Scientist: A tryptophan stands out at our site on the target, a YwqK family antitoxin from Fusobacterium.

The target sequence is MKERQIEFFDSIEKSNIIYYKKDSHPFDGLVFYRYPTGEVRERIRYENGIKNGLSLSYYPNGIVSQSSEYRDGLLDGDTIFYYQSGKMKEFIHFSLNEFEGEWVIYYENGELKSRAFFEKGRLNGSKITYYENGKVREILNFQNNLLHGKNIQYYPSGEIQWVHHYSYGELIDDGEF

The starting minibinder, 71 residues long, is MEKKMTKEELIEKIKEIQEDGDPILTLKNLSEEDQKRLLELAKELKEEGKVSGVPQVFGKSEILFAAFLLE

Co-folded model of the target and the binder:
């Protein structure tokens, strides 16, 4: 079955619910938002007038810039950003608008730039960043958004620059360096 | 000249971080007054449904804020 497809300028928003201008019931289908030059900027799926399912955003050249999954108006599932080259830039998982699970960032050359994990909207575990040469730049350890454990920064050579120790957000020892 | 961060300036900083693909806003060299104002602004934005995330005071003069604009 083909979904209904309309242009944004034919829609009306009442109390955060999208309608096609002539309809009395909330809109189900795809709404297209365009750059002033006519290219698709966003393609957003609505169910009962609320964002639901896959939404796509595009650069003016037609390459996907962002993909997001929605449930009942909330981010729920994967959100992926892309460089203008089409290479993956960033991956985020959401559970009903909260960060949940993996957050990964890439340099445009395809190398890993950063990764982190979230639980119920909070950083938990390690956030690791890398230099473009692939060597670790920084390790930050978190418990519920608070620095906890060793935080280590490296030079591009791979040598340790400093180590700091934290307990629930509080610096407790400058370490051996 | 002392300059207090506005709600609009905080939104702009979060946008910059999102566009760079860094999920964590770290604001450094903040007075105690600036830290209190930032926490209040972030709380207001979250209550308004405009951001995801919870800011935390981090060290003496820094705030760490994993934030994503919802609108």
């Amino acid at each position: 079955m083909k979904e209904r497809q309309i242009e944004f300028f034919d829609s009306i928003e009442k109390s955060n619910i999208i309608y096609y201008k002539k309809d009395s019931h909330p809109f189900d289908g795809l709404v297209f938002y365009r750059y002033p030059t006519g290219e698709v900027r966003e393609r957003i799926r609505y169910e009962n007038g609320i964002k639901n399912g896959l939404s796509l955003s595009y650069y003016p050249n037609g390459i996907v810039s962002q993909s997001s999954e929605y449930r009942d108006g909330l981010l729920d599932g994967d959100t992926i950003f892309y460089y203008q080259s089409g290479k993956m830039k960033e991956f985020i998982h959401f559970s009903l608008n909260e960060f949940e699970g993996e957050w990964v960032i890439y340099y445009e050359n395809g190398e890993l730039k950063s990764r982190a994990f979230f639980e119920k909207g909070r950083l938990n575990g390690s956030k690791i960043t890398y230099y473009e040469n692939g060597k670790v730049r920084e390790i930050l350890n978190f418990q519920n958004n608070l620095l906890h454990g060793k935080n280590i920064q490296y030079y591009p050579s791979g040598e340790i620059q400093w180590v700091h120790h934290y307990s629930y957000g509080e610096l407790i020892d400058d370490g051996e360096f | 000249m002392e300059k207090k961060m506005t709600k609009e300036e905080l939104i702009e900083k979060i946008k910059e971080i999102q566009e760079d693909g860094d999920p964590i806003l770290t604001l450094k060299n903040l007075s105690e007054e600036d830290q209190k104002r930032l926490l209040e602004l972030a709380k207001e934005l979250k209550e308004e449904g405009k951001v995801s995330g919870v800011p935390q005071v981090f060290g003496k003069s820094e705030i760490l804020f994993a934030a994503f604009l919802l609108e």

How do the two fit together?

Colleague: The starting binder has no reliable placement on the target. Every structure here, and every gain, loss or lack of change in binding, is computed rather than measured. Each variant makes substitutions in the best binder so far, which we call the reference, and is compared with it.

Scientist: What does P23M+K46Y+S52E+A66Y do?

Colleague: Binder P23 and S52 lie in loops, K46 in the second helix and A66 in the second strand, none with dependable contacts. Predicted binding is weaker. The variant's placement is also uncertain, so contacts cannot explain the loss.

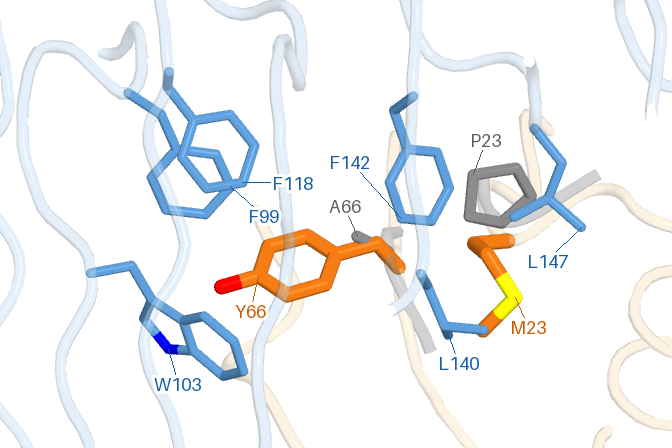
P23M and A66Y near target F99, W103 and F118, with the old binder overlaid on the new pose, old side chains gray, new ones orange and target residues blue. Here and below, any dashes link polar atoms that lie close in one sampled model; only those that persist from model to model count as bonds in the text.

Scientist: And L70Q?

Colleague: Binder L70 is in the terminal loop, with no assignable partner. Predicted affinity decreases, and there is still no trustworthy pose. A nonpolar side chain may suit this position better than an amide, but that is only an inference.

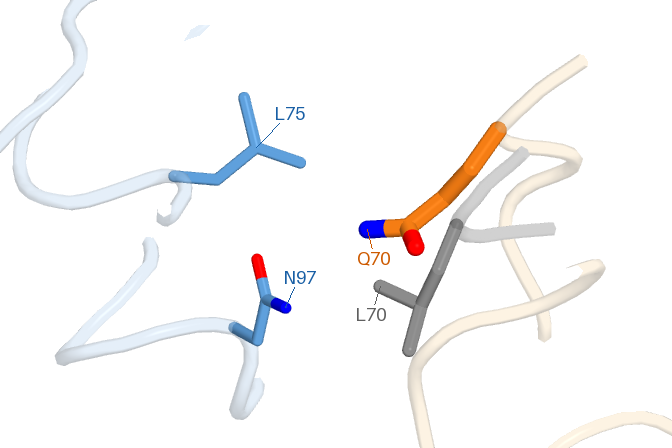
L70Q beside target L75 and N97.

Scientist: How about E19Y+S52R+F58V?

Colleague: Binder E19 is in the first helix, and S52 and F58 are in loops, all without established contacts. This variant is predicted to bind worse. Its position remains unresolved, leaving the cause unclear, and the starting design stays the reference.

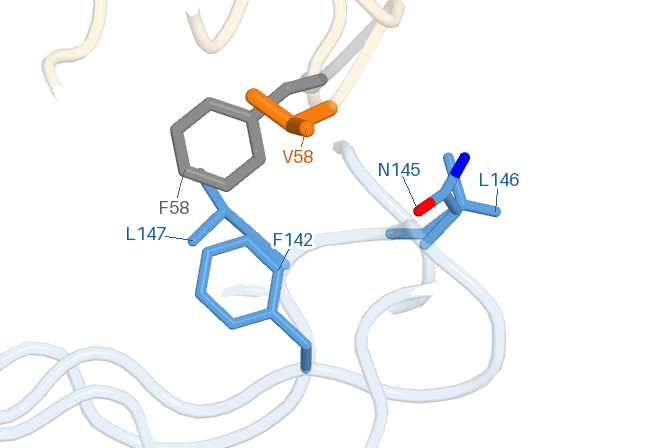
F58V near target F142, N145 and L147, with the old binder overlaid on the new pose.

Scientist: What happens with P23I?

Colleague: The loop proline has no defined partner. With isoleucine, predicted affinity increases, and this becomes the reference. A credible pose appears, with binder I23 against target F99, W103 and F118. A branched hydrocarbon plausibly fits this aromatic patch, and replacing proline also frees the backbone. The earlier methionine came with other substitutions, so it offers no clean comparison.

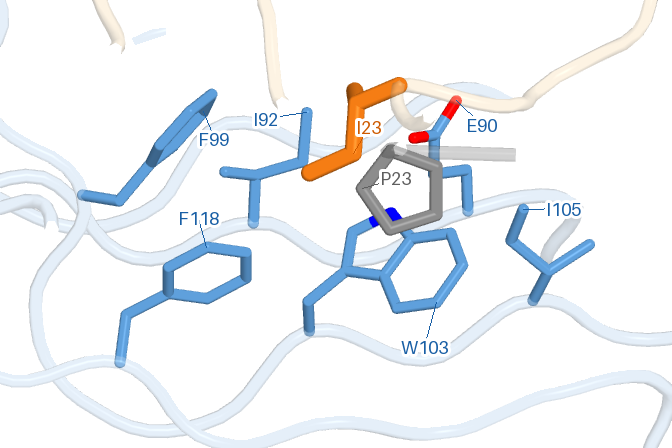
P23I among target I92, F99, W103 and F118.

Scientist: What about A66P?

Colleague: Binder A66 rests against target F99 and F118. Predicted binding is essentially unchanged, so the reference stays. Proline keeps both partners and adds target L123, suggesting that either compact nonpolar residue fits.

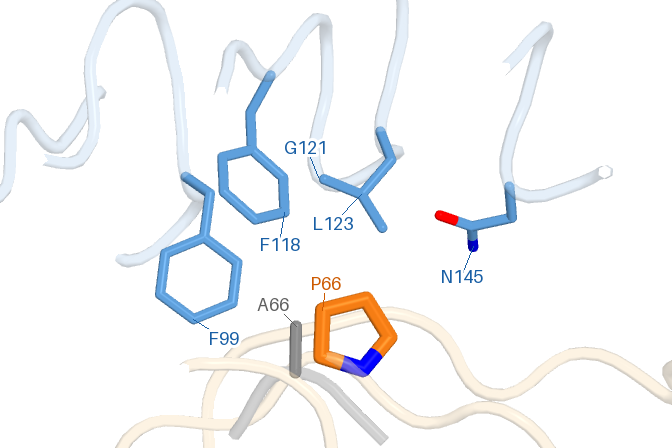
A66P beside target F99, F118 and L123.

Scientist: And F58M?

Colleague: Binder F58 lies against target L147. Predicted affinity stays about level, and the substitution is not adopted. Methionine contacts target L147 and G169, while binder I24 gains target L123. An aromatic ring seems unnecessary here.

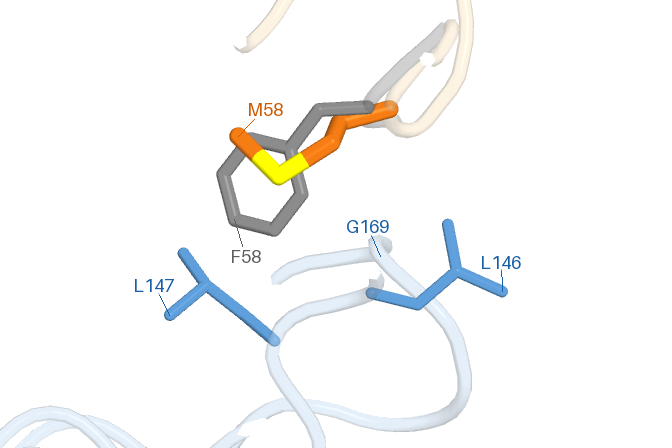
F58M near target L146, L147 and G169, with the old binder overlaid on the new pose.

Scientist: How does I23P+A66S+F68K fare?

Colleague: Binder I23 and A66 share target F99 and F118, with I23 also reaching target W103. Binder F68, in a loop, covers target L75, F81, I92, F94 and F99. Predicted binding is far weaker, and the binder no longer has a reliable placement. Removing so much hydrophobic contact probably undoes the interface, though no single substitution can take the blame.

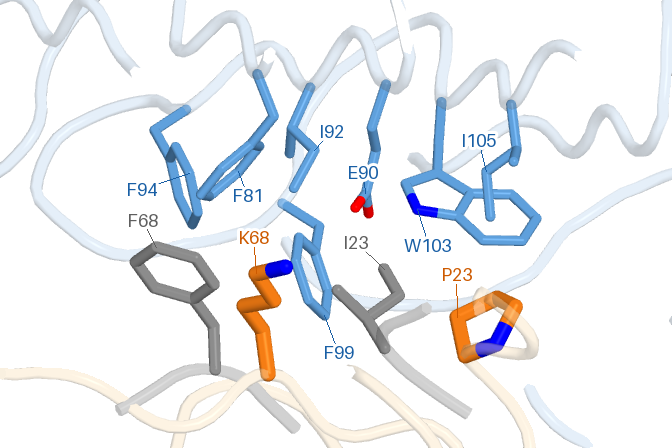
F68K and I23P with target F81, I92, F94, F99 and W103.

Scientist: What comes of I24S+S52A+F58M+A66P?

Colleague: Binder I24, in the first strand, contacts target W103 and K127, and binder S52 hydrogen-bonds to the backbone of target N97. Binder F58 meets target L147, and binder A66 meets target F99 and F118. The combination is predicted to bind better and becomes the reference.

The pose shifts. Binder S24 keeps target W103, while A52 only grazes the target. Binder M58 moves to target L140 and F142, and binder P66 spans target F99, W103 and F118. Binder I23 trades target F118 for F81, and the backbone of binder D20 bonds to target K89. There are apparent costs too: binder D22 approaches the like-charged target E90, and binder V54 loses a backbone hydrogen bond to target N145. The new seating may explain the gain. F58M and A66P are each neutral alone, but that does not isolate either remaining substitution.

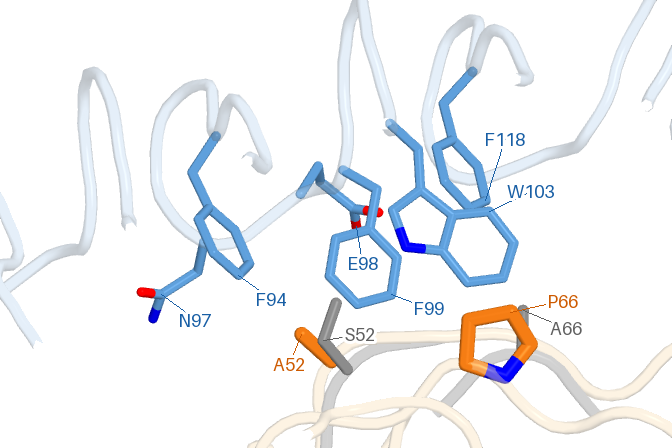
A66P and S52A with target N97, F99, W103 and F118.

Scientist: What does A67R do?

Colleague: Binder A67, in a loop, just brushes target F99. Predicted affinity decreases sharply. Arginine forms a salt bridge with target E90 and lies along target I92, F99 and W103, but the binder shifts, losing its D20 bond to target K89 and its I23 contact with target F81. Accommodating the long, charged side chain probably costs more than the salt bridge returns.

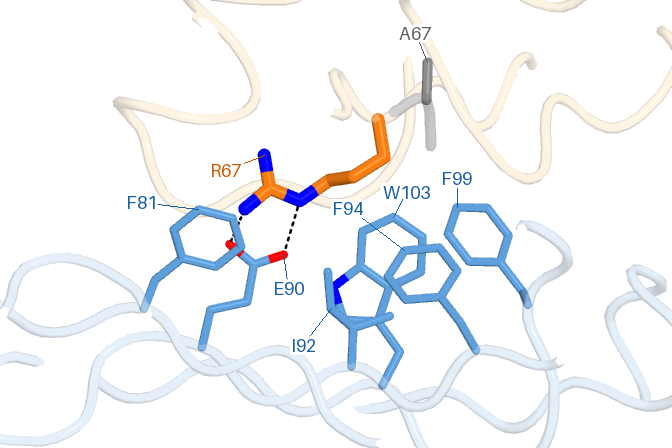
A67R near target E90, I92, F99 and W103.

Scientist: And I23N+A52T+A67G?

Colleague: Binder I23 nestles among target F81, I92, F99 and W103, while both alanines make only marginal contact. The variant is predicted to bind much worse, and no dependable pose remains. Putting a polar amide in that hydrophobic patch is a likely cause, although the other substitutions may contribute.

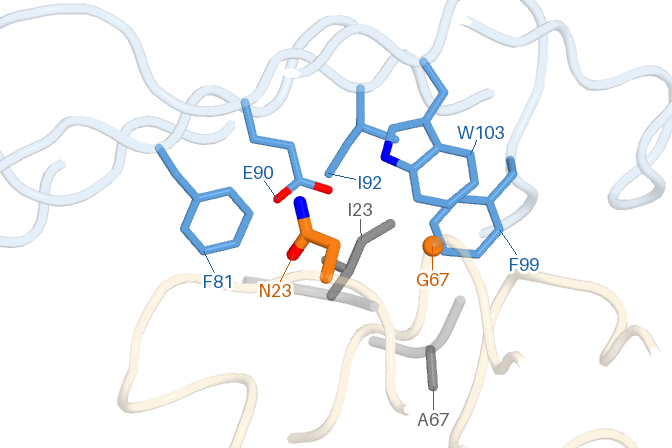
I23N and A67G near target F81, I92, F99 and W103, with the variant overlaid on the earlier pose.

Scientist: What about Q56W?

Colleague: Binder Q56, in a loop, contacts target L123, F142 and N145, and hydrogen-bonds to that asparagine. Predicted binding is weaker. Tryptophan keeps those neighbours and adds target R122, but loses the hydrogen bond. Binder I23 also leaves target F81, and binder P66 leaves target W103, so the bulky ring may disturb the fit elsewhere.

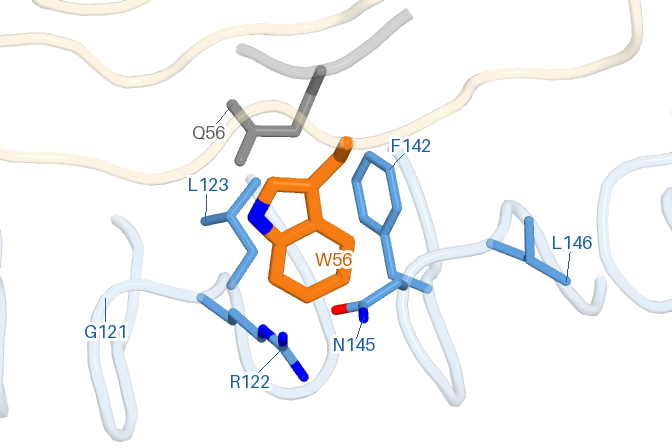
Q56W beside target R122, L123, F142 and N145.

Scientist: And Q56V?

Colleague: This replaces the same glutamine, with its target L123 and F142 contacts and its bond to target N145. Predicted affinity increases greatly, giving a new reference. Valine sits against target F142 and N145, and the backbones of binder V54 and P55 now hydrogen-bond to target N145. Binder Q18 gains target F81, while binder P66 loses target F99. A compact nonpolar side chain probably lets the loop settle close enough for its backbone to take over the hydrogen bonding.

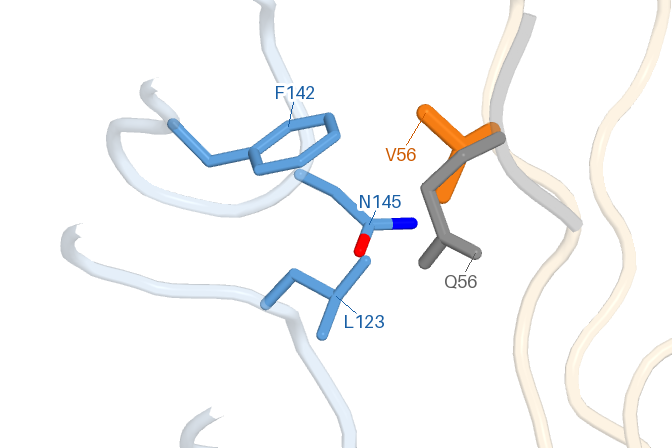
Q56V beside target L123, F142 and N145.

Scientist: How does I23P+A52V+V56S compare?

Colleague: Binder I23 contacts target I92, F99 and W103, binder A52 skims target F94, N97 and F99, and binder V56 meets target F142 and N145. Predicted binding is much weaker. In a shifted pose, binder P23 touches target W103 and I105, and binder V52 presses closer to the target. Binder S56 bonds to the backbone of target N145 but loses target F142, and the bond to target K89 disappears. Lost hydrophobic contact at binder positions 23 and 56 is a plausible reason, though the effects cannot be separated.

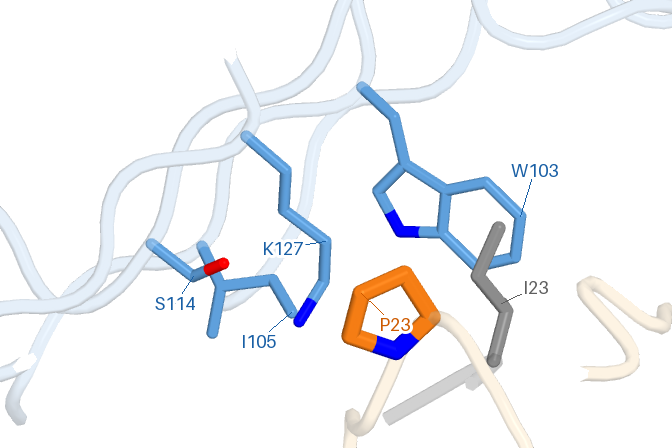
I23P near target W103 and I105, with the old binder overlaid on the new pose.

Scientist: What happens with Q18N+V57K+E71K?

Colleague: Binder Q18, in the first helix, leans on target F81. In the binder's loops, V57 grazes target L147 and E71 forms a salt bridge with target K51. Predicted binding is stronger, and all three substitutions enter the reference. Each new side chain only brushes the old partner, so the salt bridge is gone. Meanwhile, the backbone of binder I23 bonds to target E90, and binder A52 settles against target F99. The benefit may be indirect, since the substituted residues' own contacts do not explain it.

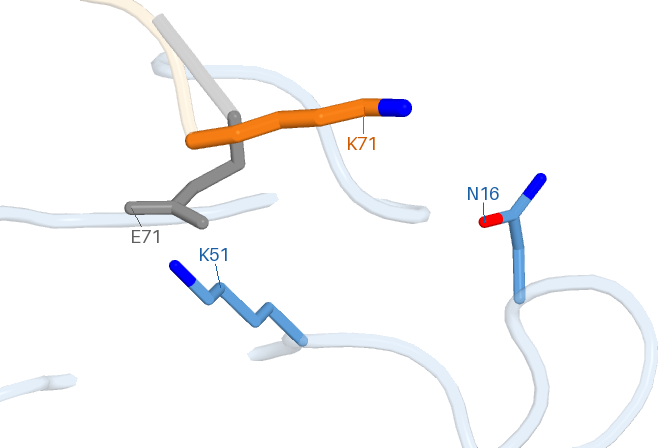
E71K near target N16 and K51.

Scientist: What does L70A do?

Colleague: Binder L70 rests on target N97. The variant is predicted to bind worse. Alanine scarcely reaches target Y70, L75 and N97, and the binder loses both its I23 bond to target E90 and its close A52 contact with target F99. Since glutamine also lowers predicted affinity in the starting design, leucine's combination of size and nonpolar character probably helps.

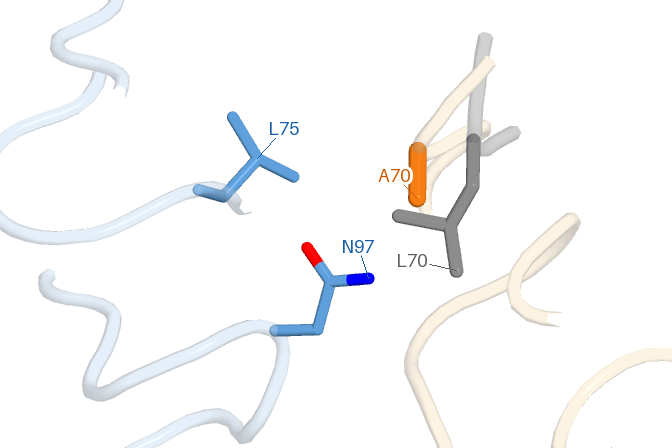
L70A beside target L75 and N97.

Scientist: And F68K by itself?

Colleague: Binder F68 fills a patch made of target L75, T79, F81, F94 and F99. Predicted affinity decreases. Lysine forms a salt bridge with target E90 and runs along target F81, I92, F99 and W103, abandoning the rest of the patch. The binder moves, and its D20 backbone switches from target K89 to K113. As with A67R, pairing with target E90 accompanies a displaced pose, and here it seems a poor exchange for a buried ring.

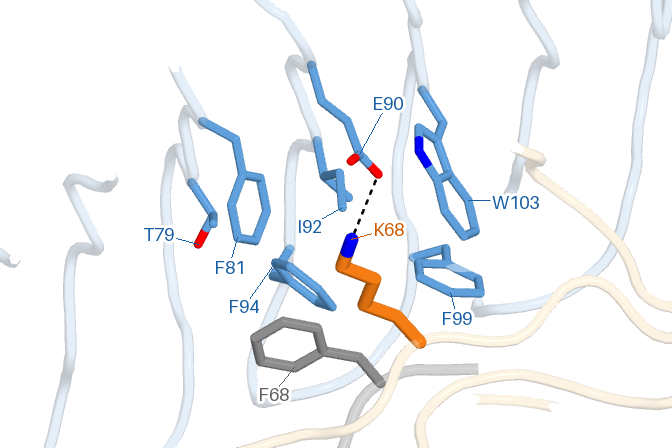
F68K among target F81, E90, F94, F99 and W103.

Scientist: How about G59A?

Colleague: Binder G59, in a loop, makes glancing contact with target Y166. Predicted affinity is about the same, so the reference stands. Alanine lightly brushes target L147 and Y166, while binder M58 loses target L140 and L147. The methyl group appears tolerated without adding anything useful.

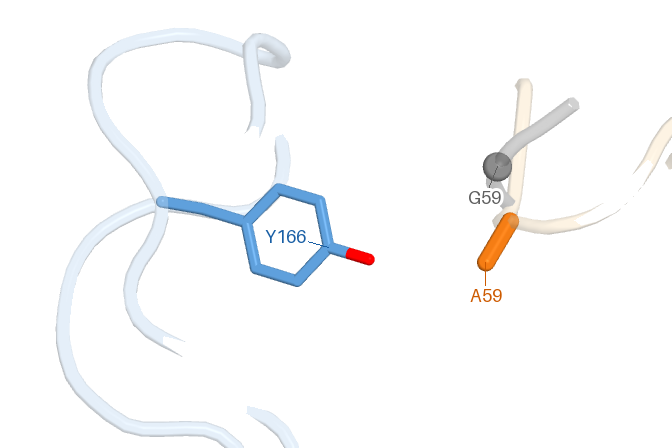
G59A beside target Y166.

Scientist: What comes of G21Q?

Colleague: Binder G21, also in a loop, sits at the fringe of target F81, K89 and E90. The variant is predicted to bind about equally well, and glycine stays. Glutamine reaches target Y59, S65 and F81, and its backbone bonds to target K89. However, binder I23 loses its bond to target E90, and binder A52 and F68 ease away from target F99 and T79, respectively. The gains and losses may cancel.

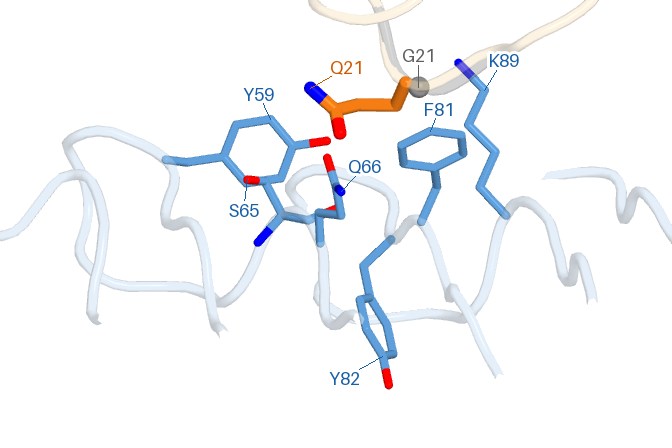
G21Q near target Y59, S65, F81 and K89.

Scientist: Which design is best overall?

Colleague: The reference carrying Q18N+P23I+I24S+S52A+Q56V+V57K+F58M+A66P+E71K. It is predicted to bind far better than the start, with a confidently modelled interface.

Its sequence is MEKKMTKEELIEKIKEINEDGDISLTLKNLSEEDQKRLLELAKELKEEGKVAGVPVKMGKSEILFPAFLLK

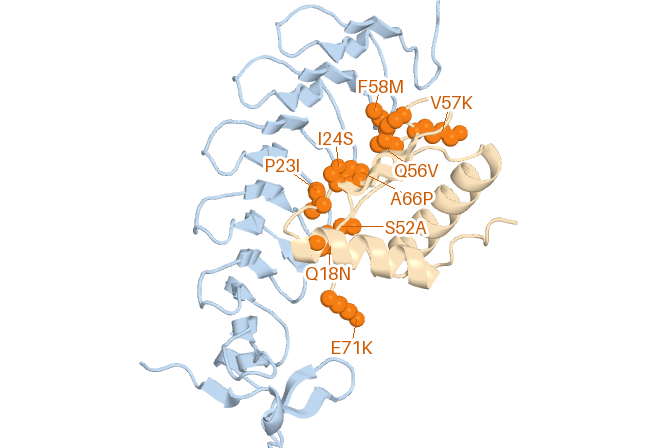
The whole final complex, with the target pale blue, the binder pale orange and side chains that differ from the start as orange spheres.

Scientist: So what does this target want from a binder?

Colleague: The predictions favor hydrophobic cover for its aromatic surface. That means isoleucine at binder position 23, against target F81, I92, F99 and W103, and phenylalanine at binder position 68, over the adjoining patch around target F94. Binder position 66 accepts alanine or proline near target F118, and binder position 70 prefers leucine beside target N97.

Around target F142 and L147, they favor a compact valine at binder position 56 and a hydrophobic residue at 58, where methionine and phenylalanine perform alike when compared directly. The binder's backbone supplies the hydrogen bonds to target K89, E90 and N145. Binder K46 also forms a salt bridge with target E98, though no variant isolates its value.

The predictions argue against tryptophan at binder position 56, alanine or glutamine at 70 and, on evidence that includes combined substitutions, proline or asparagine at 23. They also disfavor long positive side chains at binder positions 67 and 68, where a salt bridge to target E90 appears to come at the expense of the hydrophobic fit.